# Designing a minibinder for a bacterial NUDIX protein

How does a small protein grip a surface where hydrophobic side chains lie among charges of both signs? It has to cover the nonpolar atoms while leaving every polar group with a partner or access to water. That is the problem posed by this site on a bacterial NUDIX domain-containing protein, formed by a helix and neighbouring loops.

The target sequence, which may be one domain of the protein: MEKRTVEKVVAYVVAEGRLLVFIHPLHPEAGLQVPAGTIERNEAPEAAVLRELCEETGLSIFARPEYLGAGLYDMSPFGRAELHQRHFFRVPLLQGAPERWRHLEASGGIAAPEVFEFSWVPITAIPPLAAGQGAFLHAIAILA

The starting binder, 73 residues long: GANFRARFRFREKNIGGKKKLVVFVQVDVPELPEVIVPFLFEFPADGEIDYDKVTEEILKEVNKSVEELLKKQ

Backbone model:
Amino acid sequence: MEKRTVEKVVAYVVAEGRLLVFIHPLHPEAGLQVPAGTIERNEAPEAAVLRELCEETGLSIFARPEYLGAGLYDMSPFGRAELHQRHFFRVPLLQGAPERWRHLEASGGIAAPEVFEFSWVPITAIPPLAAGQGAFLHAIAILA
Amino acid sequence: GANFRARFRFREKNIGGKKKLVVFVQVDVPELPEVIVPFLFEFPADGEIDYDKVTEEILKEVNKSVEELLKKQ
């Protein structure tokens, strides 16, 4: 059985001792998450993480992303023959943001737009993140 | 005009059943070396695309944004 490797980025956006998190209000079973997405063909991981942040959050003023490392996540439990190689970044936010907001991202084609509902959690008390997205949280807790 | 460096990435997407040119722009500002400002732009792509004109329009908007950012410093 052959599995495909998919290159992904995951963003830990931080500000004032807090981590940016979101849910999909139309699909709450997906759990608490952080911004993430697929690295496109011929795209550097640092560019991908910034692009995904623009697309998903609508935020625009960041410090340069800090690379934390990479890890494999097996999508077999979700019925997909894929391995996700996830590149994790710490991304400081350098603008103000609301305590909570929604953002719409066009999903392309004829599918309905995805709805993101963002909020902040203290770095010292981060709830469990879905789908293994918390794999590098240890790397940002020391900096808090 | 403001002093900045812009890196462009062009791609075509279907959004709401229409072809669009989506342009990701990553901007560095020499006066603010730790700051990076990403932008997303969308243009119609259902005909021939004048990339020079698109780039000129983008750079006008980026310049305005960078000037505003620098005023807040």

All structures and outcomes here are computed predictions, and none comes from a measurement. Each step mutates the parent sequence, meaning the best design so far, and is compared with it.

## The binder's sheet and the target's helix

Step 1 combines Phe24Trp and Asp28Asn on the binder's second strand. Phe24 rests against Ala47, Leu50 and Arg51 of the target helix, while Asp28 forms a salt bridge with target Arg64. Predicted binding is much weaker, and the binder cannot be placed reliably. Tryptophan may be too bulky and asparagine gives up the negative charge, so either could be responsible.

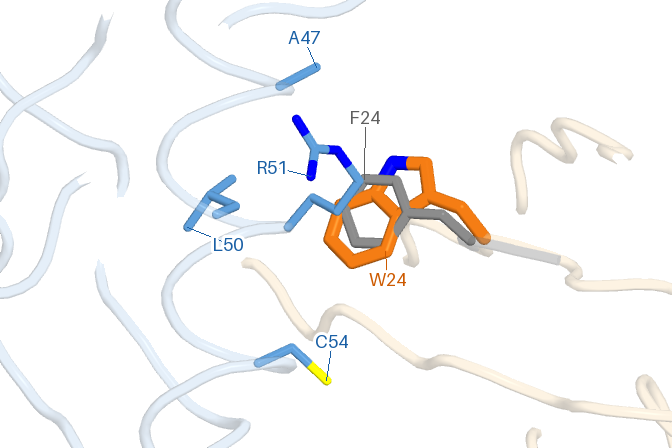
Phe24Trp beside target Ala47, Leu50, Arg51 and Cys54, with the old side chain gray, the new one orange and target residues blue. Each close-up shows one of several predicted models, with close polar atoms joined by dashes; the text goes by what most predictions agree on, which may be fewer bonds.

Step 2 pairs Lys13Thr, at a first-strand residue that grazes target Ala106, with Phe24Gly at the ring facing the helix. The variant underperforms badly in silico and has no dependable binding geometry. Glycine removes the whole packing surface and tends to destabilize strands, a plausible cause, although threonine may contribute.

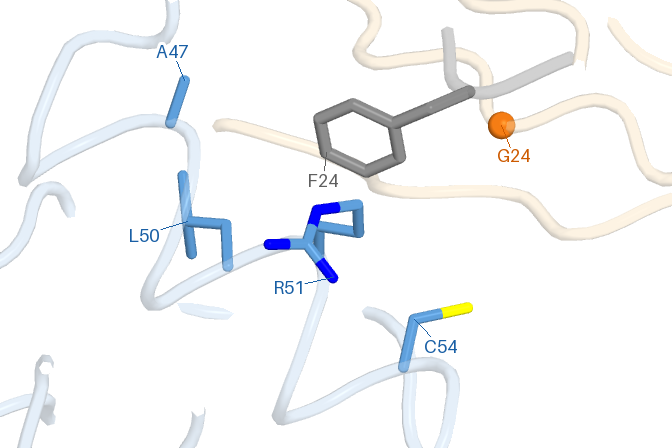
Phe24Gly beside target Ala47, Leu50, Arg51 and Cys54.

In step 3, Leu40Tyr changes a third-strand residue lying against target Glu55. This is predicted to diminish binding. Tyrosine still meets Glu55, while binder Arg9 loses its packing against target Glu40. The larger ring may shift the interface, but the local contacts explain little.

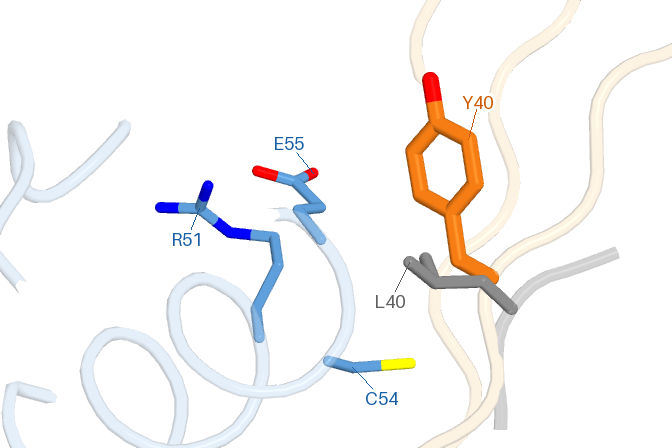
Leu40Tyr with target Arg51, Cys54 and Glu55.

## Polar contacts around the sheet

Step 4 makes Gln26Phe and Glu34Trp. On the second strand, Gln26 touches target Leu50, and in the following loop Glu34 shares a backbone hydrogen bond with target Arg64. Predicted binding is far weaker, with no trustworthy arrangement of the complex. Two large rings replacing polar side chains may crowd the interface or disturb the binder's fold.

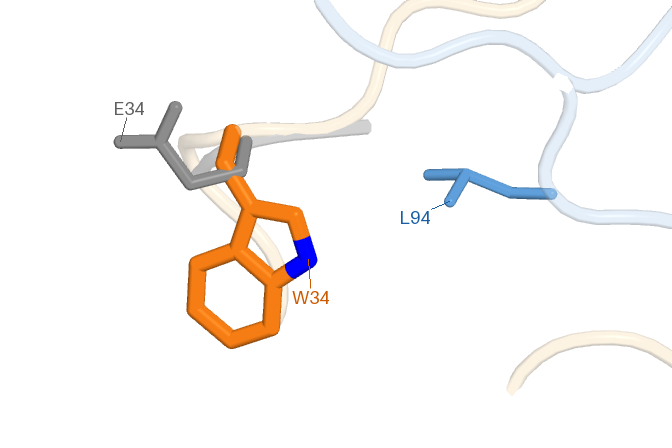
Glu34Trp near target Leu94.

Step 5 combines Gln26Phe, again facing target Leu50, with Arg9Gln on the first strand. Arg9 lies against target Glu40 and Glu43, pairs its charge with Glu40 and hydrogen-bonds to the Arg41 backbone, though it also sits near the target's positive Arg51. The pair underperforms in silico, and its placement is uncertain. Losing a positive charge beside the acidic loop could matter, as could the added ring.

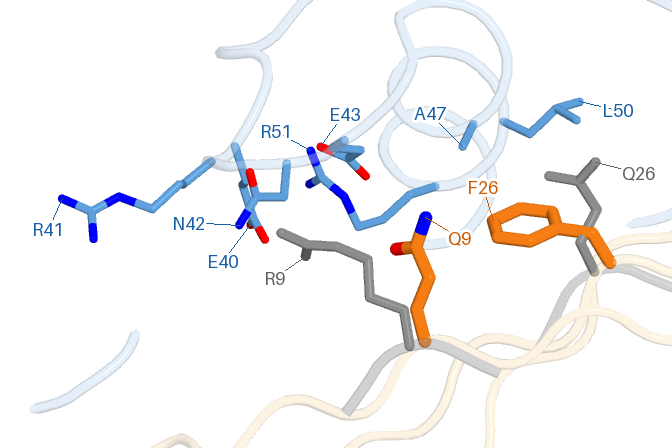
Arg9Gln and Gln26Phe with target Glu40 to Glu43, Ala47, Leu50 and Arg51.

In step 6, Asp28Gly replaces the partner of target Arg64, and Leu40Lys replaces the leucine against target Glu55. Together they are predicted to diminish binding sharply. No reliable complex emerges to show whether lysine reaches Glu55. The missing carboxylate or repulsion between lysine and target Arg51 might outweigh any such attraction.

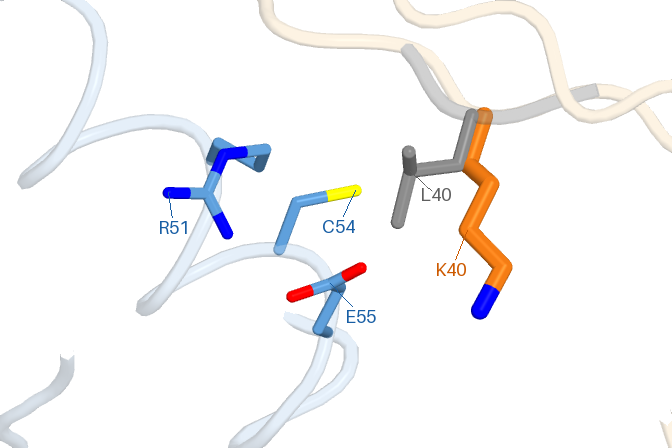
Leu40Lys with target Arg51, Cys54 and Glu55.

Step 7 introduces Arg11Tyr and Phe24Tyr. First-strand Arg11 forms salt bridges with target Glu40 and Glu55, close to Arg51, and Phe24 covers the target helix. Predicted binding is much weaker, and the new contacts are unresolved. The loss could reflect broken charge pairs, a hydroxyl buried without a partner at position 24, or both.

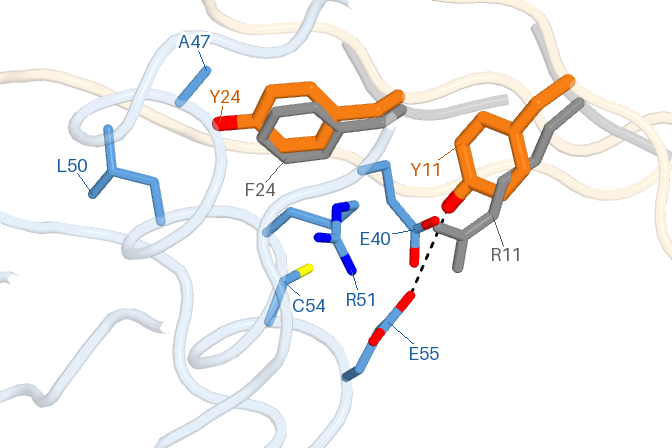
Phe24Tyr and Arg11Tyr with target Glu40, Ala47, Leu50, Arg51, Cys54 and Glu55.

## Nonpolar residues in the loop, sheet and helix

Step 8 is Pro33Leu, at a loop residue whose backbone accepts a hydrogen bond from target Arg64. This single mutation underperforms severely in silico, leaving no convincing docked structure. Leucine has the same backbone carbonyl, so the likelier explanation is that proline's rigidity holds the loop in shape.

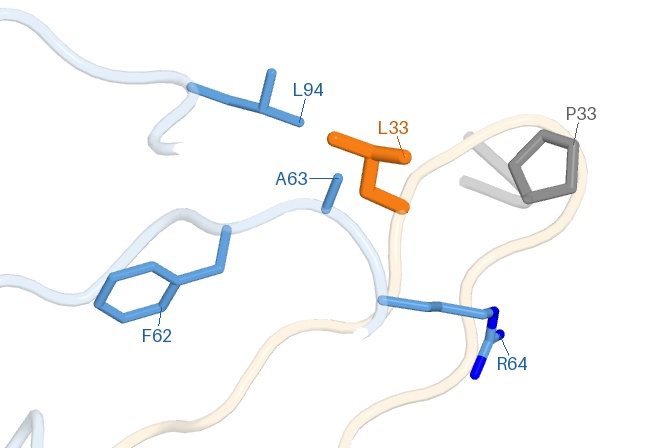
Pro33Leu, laid onto the earlier design's pose, with target Phe62, Ala63, Arg64 and Leu94.

Step 9 joins Phe24Leu, over target Ala47, Leu50 and Arg51, to Leu69Tyr in the binder's helix, where leucine only brushes target Ile61. The combination is predicted to diminish binding greatly, and the binder's position becomes unclear. Leucine may cover the target helix less well than a flat ring, or tyrosine may fit poorly.

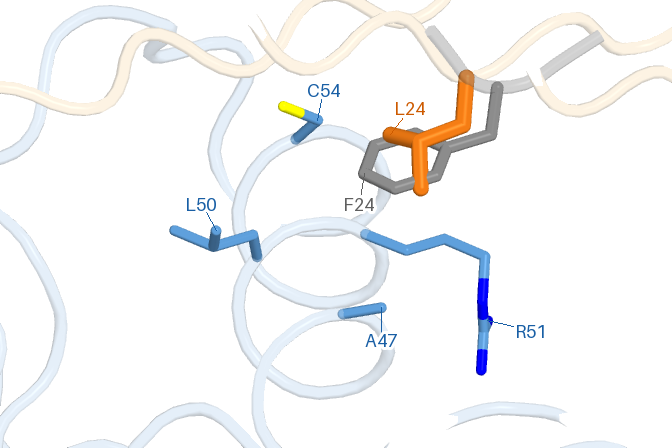
Phe24Leu, from the Leu69Tyr variant, with target Ala47, Leu50, Arg51 and Cys54.

Step 10 alters the same contacts with Phe24Leu and Leu69Phe. Predicted binding is again far weaker, without a settled orientation. The tyrosine hydroxyl is therefore unlikely to be the whole problem in step 9, but losing one ring and adding another remain inseparable here.

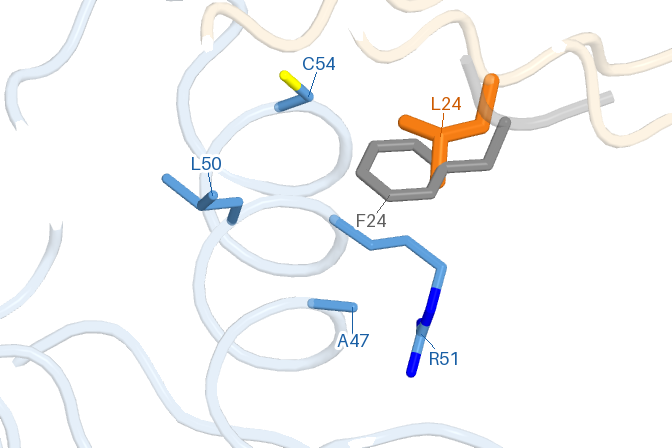
Phe24Leu, from the Leu69Phe variant, with target Ala47, Leu50, Arg51 and Cys54.

In step 11, Leu40Asn puts a small polar side chain where leucine meets target Glu55. Predicted binding is essentially unchanged, and the parent sequence stays. Asparagine leans on target Cys54 instead. Binder Gly16 gains a backbone hydrogen bond with target Gly109, while Pro33 and Glu34 lose theirs to target Arg64, so gains and losses may cancel.

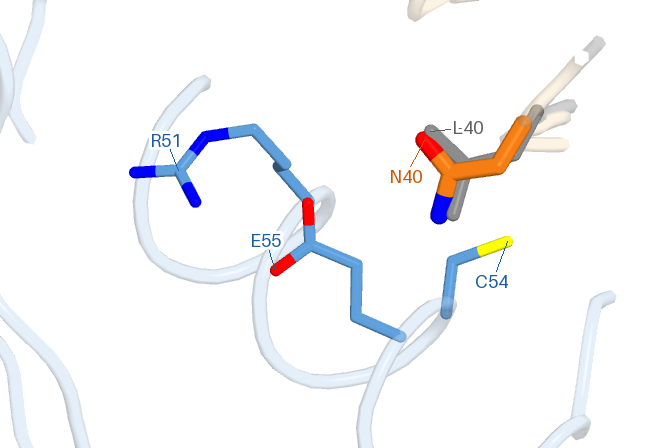
Leu40Asn with target Arg51, Cys54 and Glu55.

Step 12 makes Leu69Met alone, at the light contact with target Ile61. It underperforms in silico. Methionine touches Ile61 just as lightly, and binder Arg9 is no longer near the like charge of target Arg51. These contacts do not explain the decline.

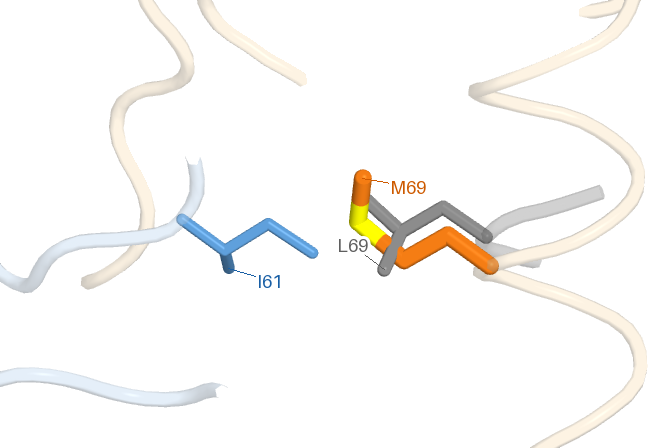
Leu69Met beside target Ile61.

## The target's Ser60 to Arg64 stretch and its surroundings

Step 13 combines Val35Ala in the loop with Val37Ile on the third strand. Val35 skims target Ile61, Phe62 and Leu94, and Val37 just reaches target Ser60. The pair is predicted to boost binding greatly, and both mutations enter the parent sequence.

Ala35 keeps the same faint contacts, while Ile37 settles against Ser60. Elsewhere, binder Leu69 closes onto target Ile61 and binder Lys13 forms a salt bridge with target Glu40. Binder Arg9 stops packing against Glu40, and Arg11 leaves both target Glu55 and Arg51. Redistributing bulk seems to reseat the binder, though neither mutation can be credited alone.

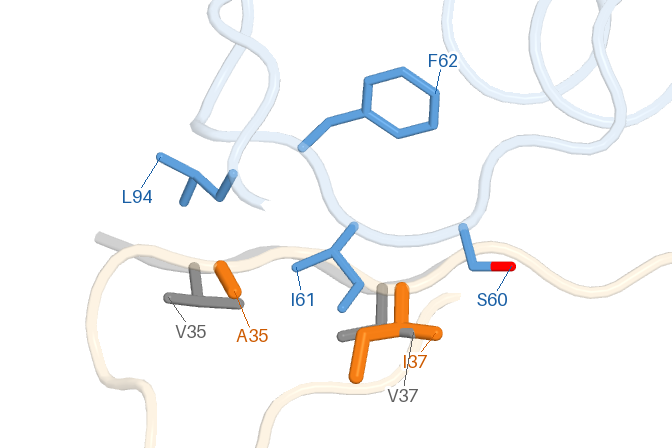
Val35Ala and Val37Ile with target Ser60, Ile61, Phe62 and Leu94.

Step 14 makes Phe24Met and Glu34Arg. Phe24 still covers target Ala47, Leu50 and Arg51, whereas Glu34 now only grazes target Phe62, Ala63, Arg64 and Leu94. Predicted binding is much weaker. Methionine retains Leu50 and Arg51 but loses Ala47, Arg34 stays peripheral, and binder Ile37 gains contact with target Ile61. Poorer coverage of the helix or a positive charge near Arg64 could account for the drop.

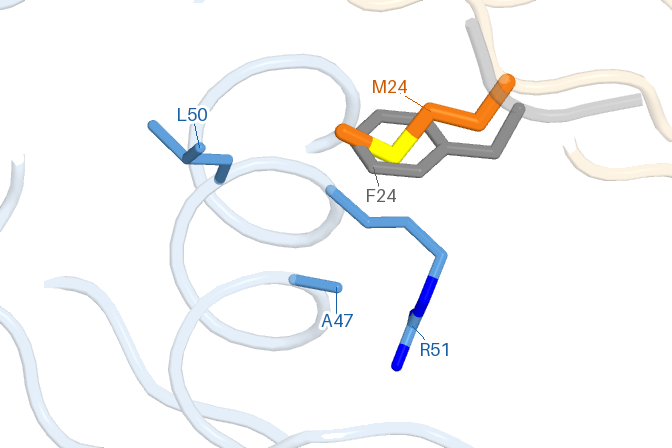
Phe24Met with target Ala47, Leu50 and Arg51.

Step 15 pairs Arg11Glu with Leu40Phe. In this parent sequence, Arg11 lightly contacts target residues Glu40 to Glu43, and Leu40 nestles against target Arg51, Cys54 and Glu55. The variant underperforms by a wide margin in silico and cannot be positioned with confidence. The acidic loop may repel glutamate, and phenylalanine may crowd the helix.

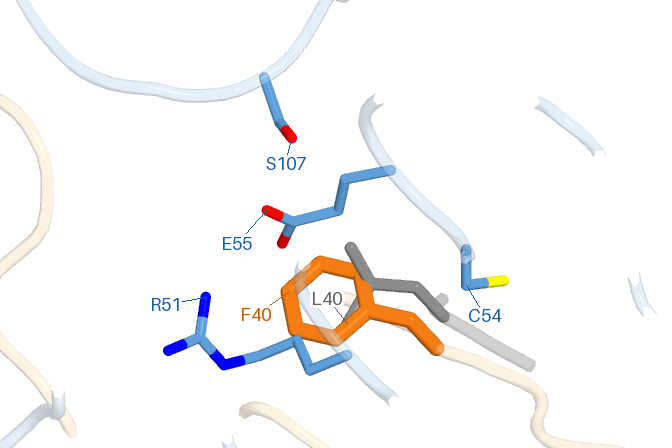
Leu40Phe with target Arg51, Cys54, Glu55 and Ser107.

Step 16 is Asp28Glu, at an aspartate that has no consistent target contact in the current parent sequence. Predicted binding is stronger, and the mutation is kept. Glu28 makes the salt bridge with target Arg64 that aspartate makes in the starting design. Its extra methylene probably supplies the reach needed in the altered interface.

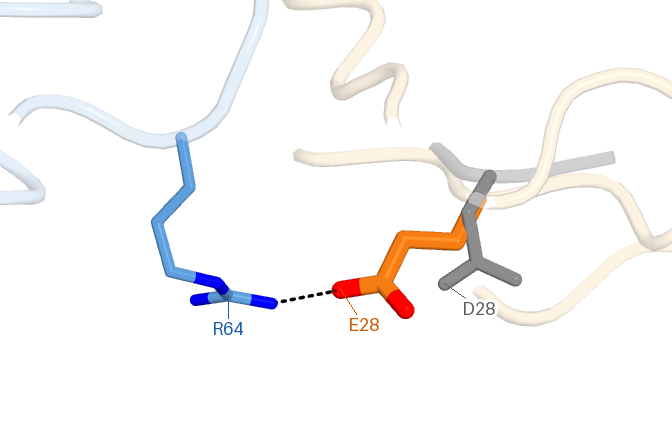
Asp28Glu beside target Arg64.

Step 17 introduces Arg11Tyr and Gln26His. Arg11 now forms a salt bridge with target Glu40, and Gln26 sits at the fringe of target Ala47 and Leu50. The mutations are predicted to diminish binding steeply, with no credible complex to inspect. Removing the charge at position 11 is a plausible cause, as in step 7, but histidine's share is unknown.

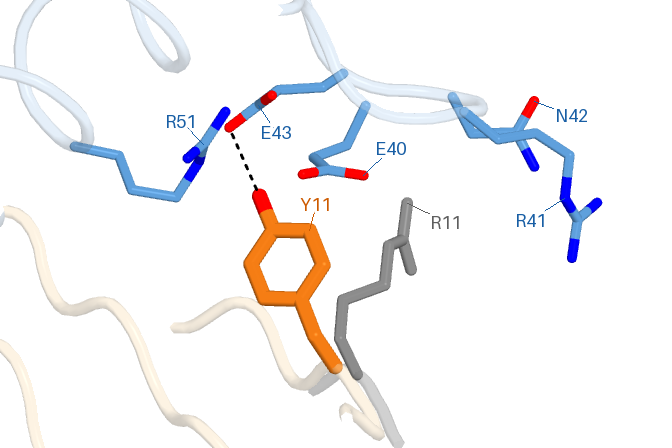
Arg11Tyr with target Glu40, Arg41, Asn42, Glu43 and Arg51.

Step 18 combines Gly1Ser, at a terminus with no lasting target contact, and Pro38Val on the third strand, where proline touches target Cys54, Ser60 and Phe62. This variant outperforms the parent sequence in silico, and both mutations are retained.

Ser1 remains unengaged. Val38 preserves the packing and adds a backbone hydrogen bond with Ser60, while binder Asn14 bonds to the backbone of target Gly109 and Ile37 meets target Ile61. Unlike proline, valine has a backbone NH to donate and suits strands well. That offers a reasonable explanation, although Pro38Val is never tested alone.

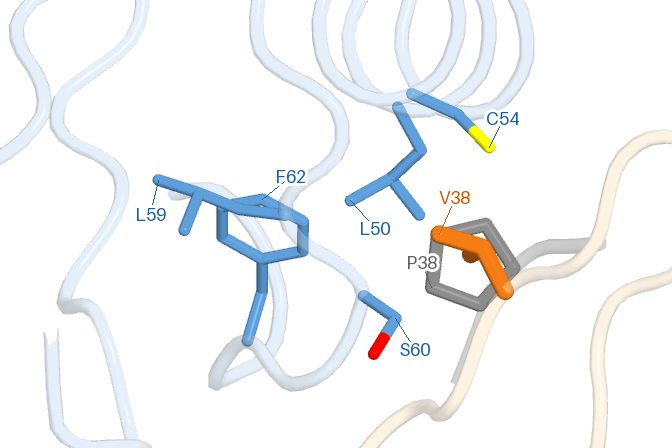
Pro38Val with target Leu50, Cys54, Leu59, Ser60 and Phe62.

## The whole interface

The best design is that of step 18, carrying Gly1Ser, Asp28Glu, Val35Ala, Val37Ile and Pro38Val. Its predicted binding is far stronger than that of the starting binder, and its interface is modelled with confidence.

Its sequence: SANFRARFRFREKNIGGKKKLVVFVQVEVPELPEAIIVFLFEFPADGEIDYDKVTEEILKEVNKSVEELLKKQ

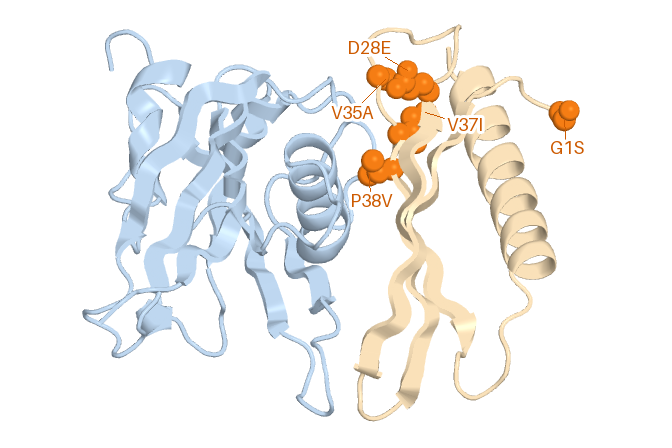
The final complex, with the target pale blue, the binder pale orange and side chains that differ from the start as orange spheres.

The predictions favor a hydrophobic centre supported by backbone pairing. Binder Phe24 covers target Leu50, Arg51 and Cys54, while Ile36 and Val38 pack alongside and hydrogen-bond to the backbones of target Phe62 and Ser60, respectively. Aliphatic Ile37 and Leu69 meet target Ile61, with a small alanine nearby at binder position 35. Leu40 rests on target Glu55, a position where asparagine is tolerated in the starting design.

Around this centre, the predictions favor complementary charges with enough reach: arginines at binder positions 9 and 11 for target Glu43 and Glu40, and glutamate at 28 for target Arg64. At the edge, binder Asn14 and Gly16 pair through their backbones with target Gly109, and Ile15 rests on target Ala106.

On the evidence of single mutations, the changes to avoid are leucine in place of Pro33, tyrosine at 40 and methionine at 69. Replacing Phe24, removing the positive charge at 9 or 11, or putting a ring at 26 also accompanies weaker predicted binding every time, though always alongside a second mutation. The computed preference is for a binder that keeps its phenylalanine and loop proline, offers free backbone groups on its third strand, and meets the surrounding charges with their opposites.